How does a binder grip a surface where a small hydrophobic patch lies among charged side chains and exposed loop backbone? That is the problem posed by this site on a peptidase from Nocardioidaceae, where burying any polar group means replacing the water around it. Our binder is a nanobody. All structures and outcomes here are computed rather than measured, and real binding may differ.

The target: MRGPAVLPAVPGRPELPTGRERFDDLALGIVTEIDSRWQDRLGLVEYAVEDTPQIPDDWTSGTVPLSSLVRGSGATPTRLVLFRRPIEHRCETRTDLEAMVLTIVVEQVAELLGIEAEDVDPRYDTGD

The starting nanobody: QVQLVESGGGLVQAGGSLRLSCAASGLTDDILTMAWFRRAPGKEREFVAAILTINRRTYYADSVKGRFTISRDHAKNTVSLQMNSLRPEDTAVYYCAATRKWLRSGAGLENAYYYWGQGTRVTVSA

Numbering is sequential along each chain and follows no antibody scheme. Substitutions are always in the binder.

## Trial 1: Position 58

In CDR2, T58 lightly touches the target's G127 and D128. What is the predicted effect on binding of T to R at position 58? Strongly negative. The model finds no reliable pose, perhaps because arginine crowds the target's tail. We keep the starting design.

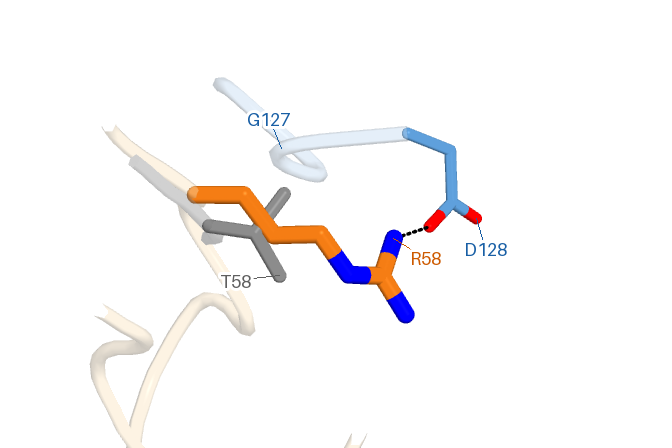
T to R at position 58, with the old side chain gray, the new one orange, and target G127 and D128 blue. In every panel, a dashed line is a polar contact in that particular model; some don't hold up in repeat predictions, and the text doesn't count them.

## Trial 2: Positions 32, 54 and 55

Take L to E at position 32, I to L at 54 and N to G at 55. L32 rests on target R90 and I54 on target T103, while N55 meets the target's T103, Y124 and D125 backbone. Do these substitutions weaken the interaction?

No, it is predicted to tighten, and we carry all three forward. E32 adds a salt bridge to R90, L54 spreads across the target's M100, T103 and I104, and the G55 backbone hydrogen-bonds to target E107. Charge pairing and broader hydrophobic contact both plausibly help, but we cannot separate them.

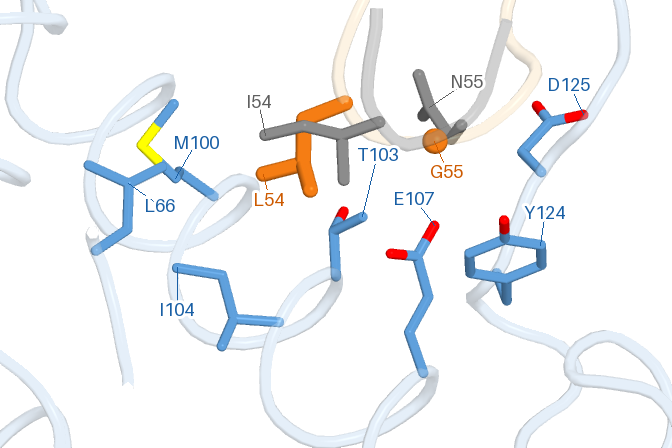
I to L at position 54 and N to G at 55, near target M100, T103, I104 and E107.

## Trial 3: Position 104

In CDR3, R104 lies against target A99. With R to S at position 104, is binding expected to be tighter than in the best design so far? Yes, and the serine stays. It hydrogen-bonds to target D96, while binder K65 gains a salt bridge to target D128. Shedding the long arginine may let the loop settle.

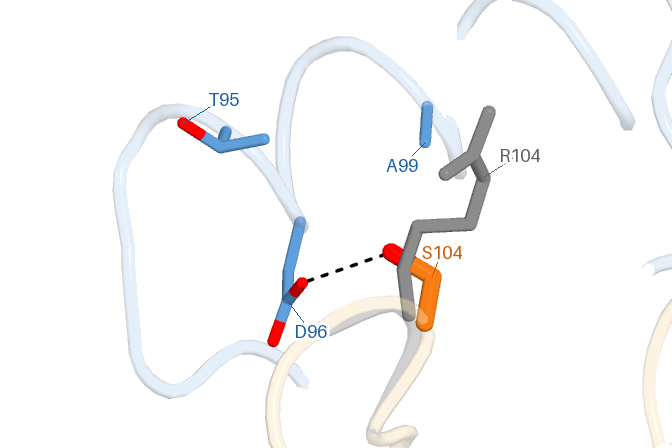
R to S at position 104, beside target D96 and A99.

## Trial 4: Position 57

R57 contacts the target's D125 and T126, hydrogen-bonding to the D125 backbone. How would you characterise R to N at position 57? Unfavourable: predicted binding suffers. Asparagine keeps the hydrogen bond but loses the packing against D125, suggesting that length or positive charge matters here.

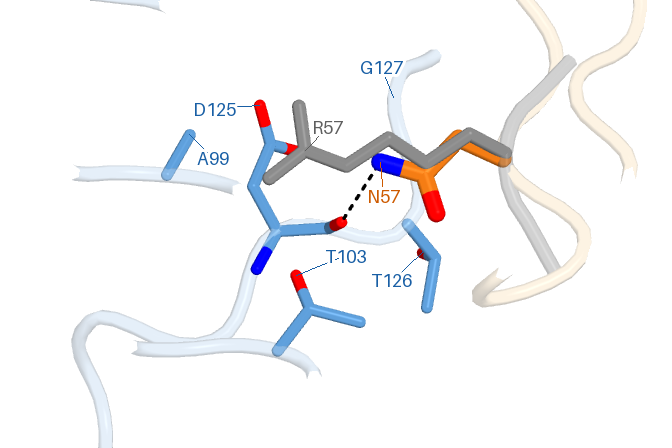
R to N at position 57, beside target D125 and T126.

## Trial 5: Position 104 again

S104 hydrogen-bonds to target D96. What does S to H at position 104 do to modelled binding? Neutral, so we keep serine. Histidine trades that bond for contact with target A99. The earlier gain may therefore owe more to removing arginine than to serine's hydroxyl.

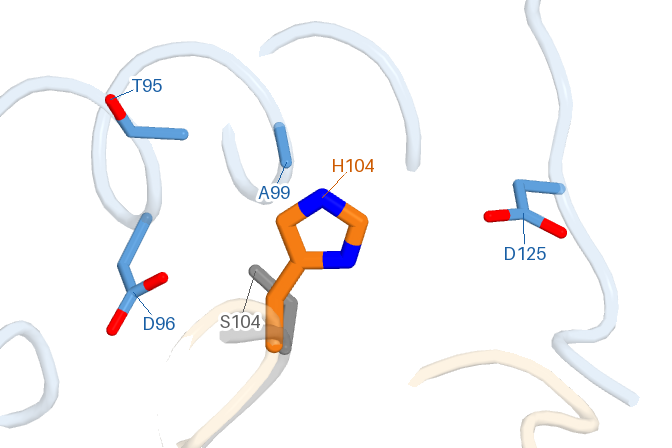
S to H at position 104, near target D96 and A99.

## Trial 6: Position 57 again

Return to R57, against target D125 and T126. Does R to H at position 57 weaken the interaction? Yes, in the prediction it does. Histidine hydrogen-bonds to target T103 but lets go of D125. Again, a shorter, largely uncharged residue seems less suited to this acidic tail.

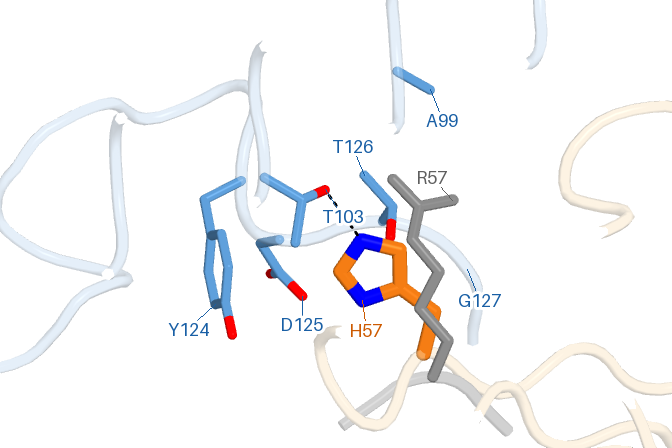
R to H at position 57, among target T103, Y124, D125 and T126.

## Trial 7: Positions 101, 103 and 105

K101 hydrogen-bonds to the target's H89 backbone, L103 grazes target D96, and S105 bonds to D96 through both backbone and side chain. Do K to F at position 101, L to H at 103 and S to G at 105 give a tighter binder?

No, predicted binding is far weaker. The pose changes, putting F101 and H103 against target E46 and G105 by target D35. Losing two polar anchors may release CDR3 from its site.

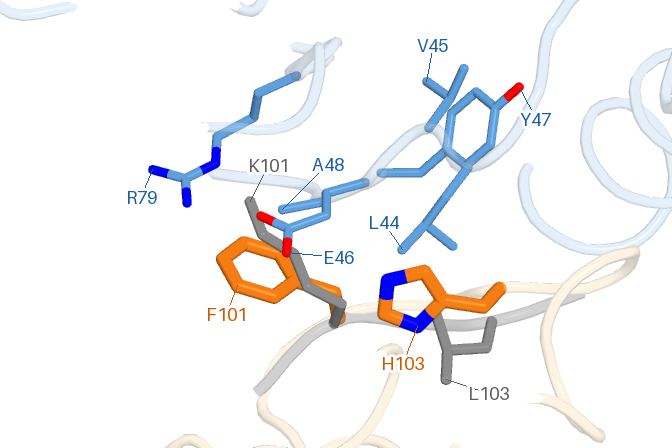
K to F at position 101 and L to H at 103, with the old binder laid onto the new pose near target L44, E46 and R79.

## Trial 8: Positions 55 and 101

G55 now just skims the target's T103, E107 and Y124, and K101 holds the backbone of target H89. How should we judge G to A at position 55 with K to V at 101? Very unfavourable in the model, which cannot place the binder confidently. Alanine may strain a turn, or valine may fall short of H89.

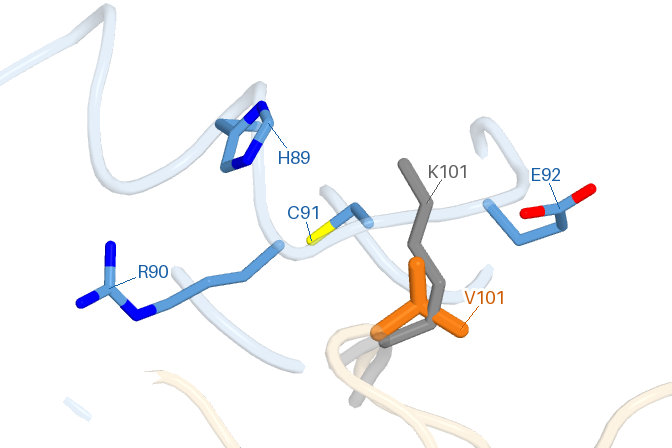
K to V at position 101, laid onto the earlier pose near target H89, R90 and E92.

## Trial 9: Positions 56 and 102

R56 brushes target T126. W102 covers the target's A99 and M100 and pairs backbones with its R90. What is the computed effect of R to S at position 56 with W to Y at 102?

Negative. S56 has no stable contact, and although Y102 keeps tryptophan's partners, binder S105 loses its bonds to target D96. The smaller ring may seat CDR3 less well, though neither substitution is tested alone.

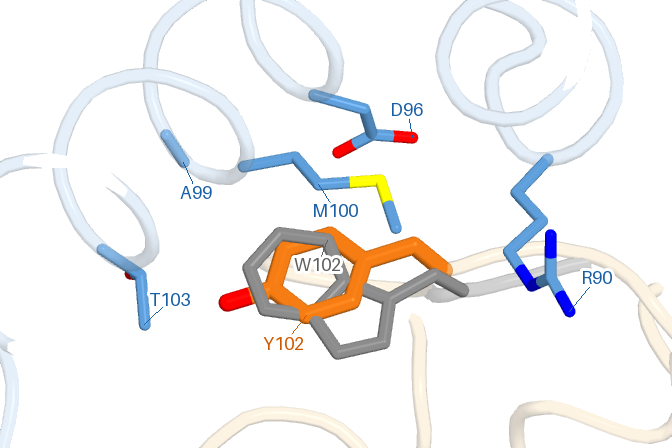
W to Y at position 102, against target R90, A99 and M100.

## Trial 10: Positions 59, 100 and 105

Y59 rests on target G127, R100 grazes target R90, and S105 bonds to target D96. Do Y to F at position 59, R to E at 100 and S to K at 105 weaken the predicted interaction? Yes, greatly. F59 and E100 keep the old contacts, but both K105 and binder S104 lack hydrogen bonds to D96, making position 105 the leading suspect.

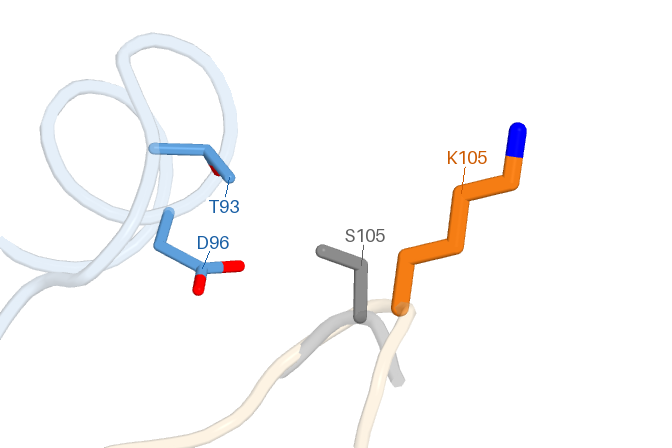
S to K at position 105, near target T93 and D96.

## Trial 11: Positions 54 and 56

L54 covers the target's M100, T103 and I104, while R56 skims its T126. Does L to P at position 54 with R to I at 56 bind more tightly? No, expected binding is much weaker, with no dependable pose. Proline may distort CDR2 and uncover the hydrophobic patch.

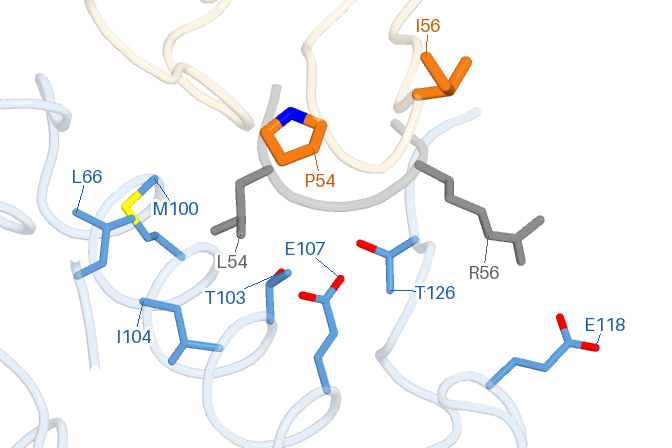
L to P at position 54 and R to I at 56, near target M100, I104 and T126.

## Trial 12: Positions 57 and 105

R57 holds target D125, and S105 holds target D96. What do you make of R to H at position 57 with S to W at 105? Modelled binding suffers badly, and the pose becomes uncertain. Histidine alone costs less, so tryptophan probably adds harm where serine fits closely.

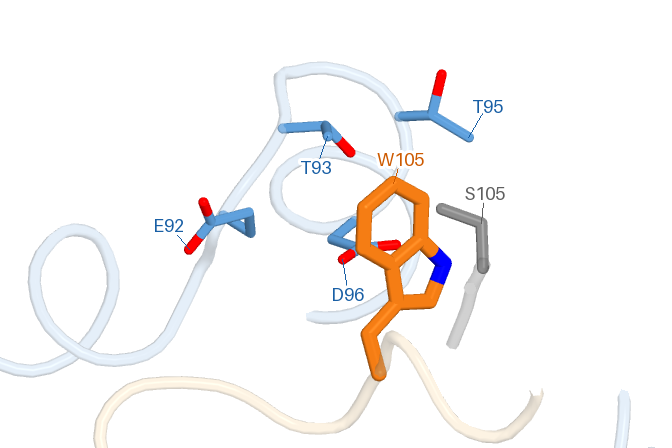
S to W at position 105, laid onto the earlier pose near target T93, T95 and D96.

## Trial 13: Position 56

R56 makes only glancing contact with target T126. What is the predicted effect of R to L at position 56? Neutral, and arginine stays. Leucine touches T126 just as lightly, suggesting that this side chain contributes little.

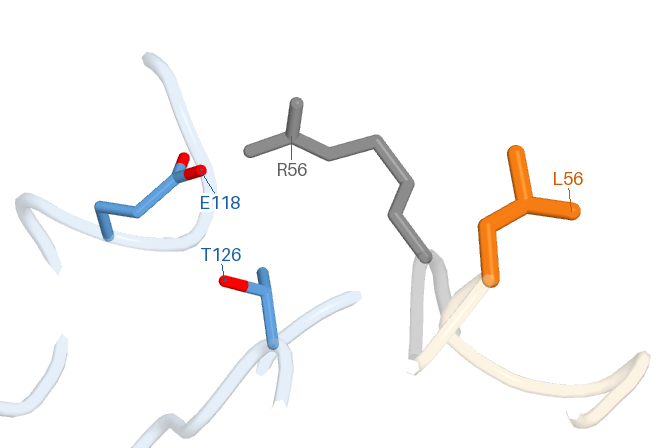
R to L at position 56, near target E118 and T126.

## Trial 14: Positions 32, 56 and 103

E32 forms a salt bridge with target R90, while R56 and L103 brush the target's T126 and D96, respectively. Do E to W at position 32, R to G at 56 and L to Y at 103 weaken the interaction? Yes, sharply, according to the model. The loss of the acidic partner for R90 may matter, but no trustworthy pose remains to tell us.

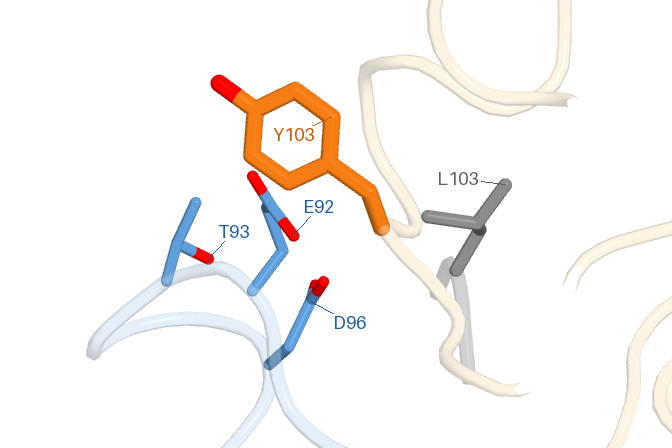
L to Y at position 103, laid onto the earlier pose near target E92, T93 and D96.

## Trial 15: Positions 54 and 57

L54 sits on the hydrophobic patch, and R57 on target D125 and T126. Does L to F at position 54 with R to T at 57 beat the best design so far? No, computed binding is far weaker and no clear pose emerges. A bulky ring may compound the cost of shortening residue 57.

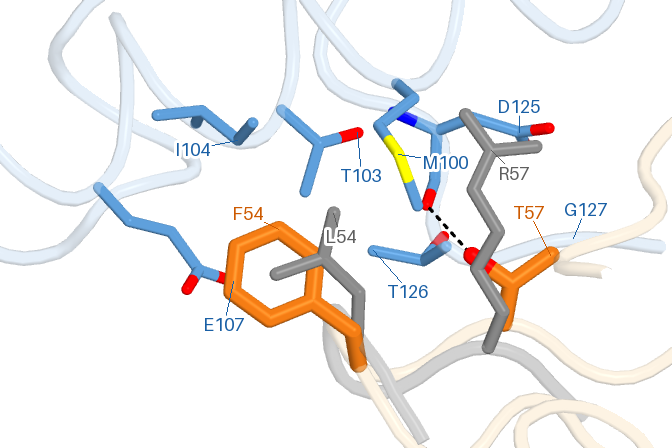
L to F at position 54 and R to T at 57, near target M100, T103 and D125.

## Trial 16: Positions 54 and 103

L54 contacts the target's M100, T103 and I104, and L103 grazes its D96. How would you rate L to Y at position 54 with L to N at 103? Unfavourable: predicted binding drops. Tyrosine adds contact with target L66 and a hydrogen bond to target E107, while N103 still grazes D96 and binder S104 loses its bond there. These contacts do not readily explain the drop.

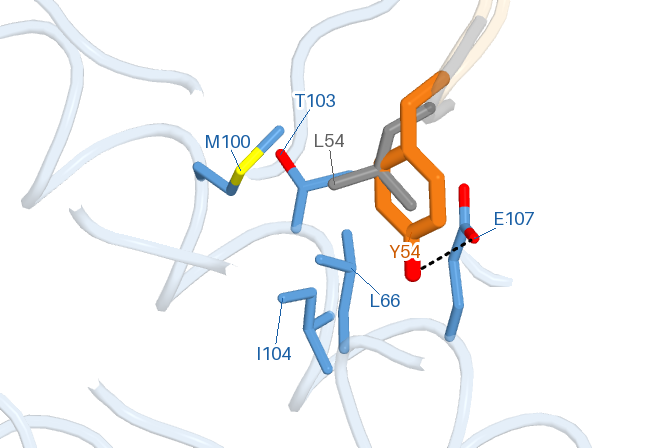
L to Y at position 54, among target L66, M100, I104 and E107.

## Trial 17: Positions 57 and 106

R57 bonds to the target's D125 backbone, while G106 has no lasting contact. What is the expected effect of R to K at position 57 with G to I at 106?

Positive, and both are kept. Lysine preserves the backbone bond and adds a salt bridge to D125, while isoleucine settles against target E92 and T93. Either or both could supply the gain.

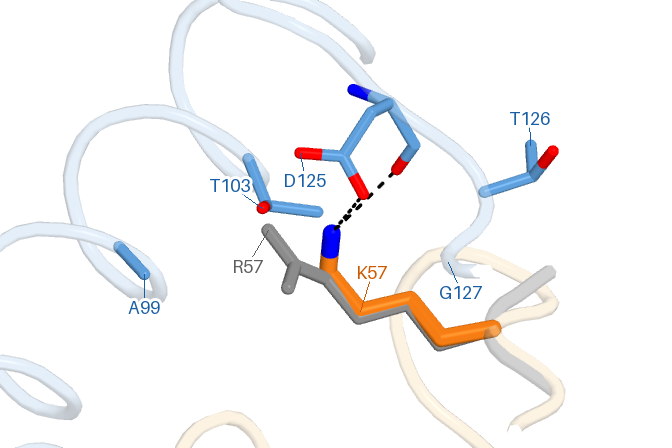
R to K at position 57, beside target D125 and T126.

## What does this target want?

The best design overall combines the substitutions of trials 2, 3 and 17, and is predicted to bind far better than the start: QVQLVESGGGLVQAGGSLRLSCAASGLTDDIETMAWFRRAPGKEREFVAAILTLGRKTYYADSVKGRFTISRDHAKNTVSLQMNSLRPEDTAVYYCAATRKWLSSIAGLENAYYYWGQGTRVTVSA

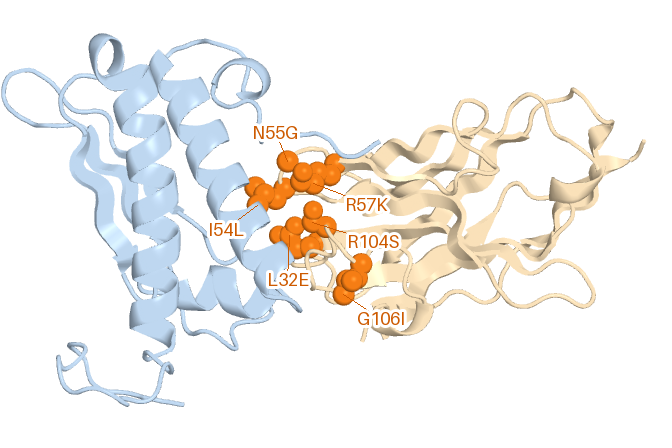
The final complex, with the target pale blue, the binder pale orange, and side chains that differ from the start as orange spheres.

The predictions favour a hydrophobic centre, with binder L54 on the target's M100, T103 and I104, and binder W102 on its A99 and M100. Around that centre they favour complementary charges: an acid at position 32 facing target R90, a long positive side chain at 57 by target D125, and K65 by target D128.

Small polar residues complete the modelled fit, with T58 pairing backbones with the target's tail and S105 hydrogen-bonding to target D96. The favoured design also has glycine at 55, lysine at 101 reaching the target's H89 backbone, and isoleucine at 106 against target E92 and T93. Position 104 does better with serine or histidine than with arginine, and 56 tolerates leucine.

The predictions argue against arginine at 58 and shorter, neutral residues at 57. They also discourage proline or aromatic rings at 54 and replacing serine at 105, although those lessons rest on substitutions made in groups.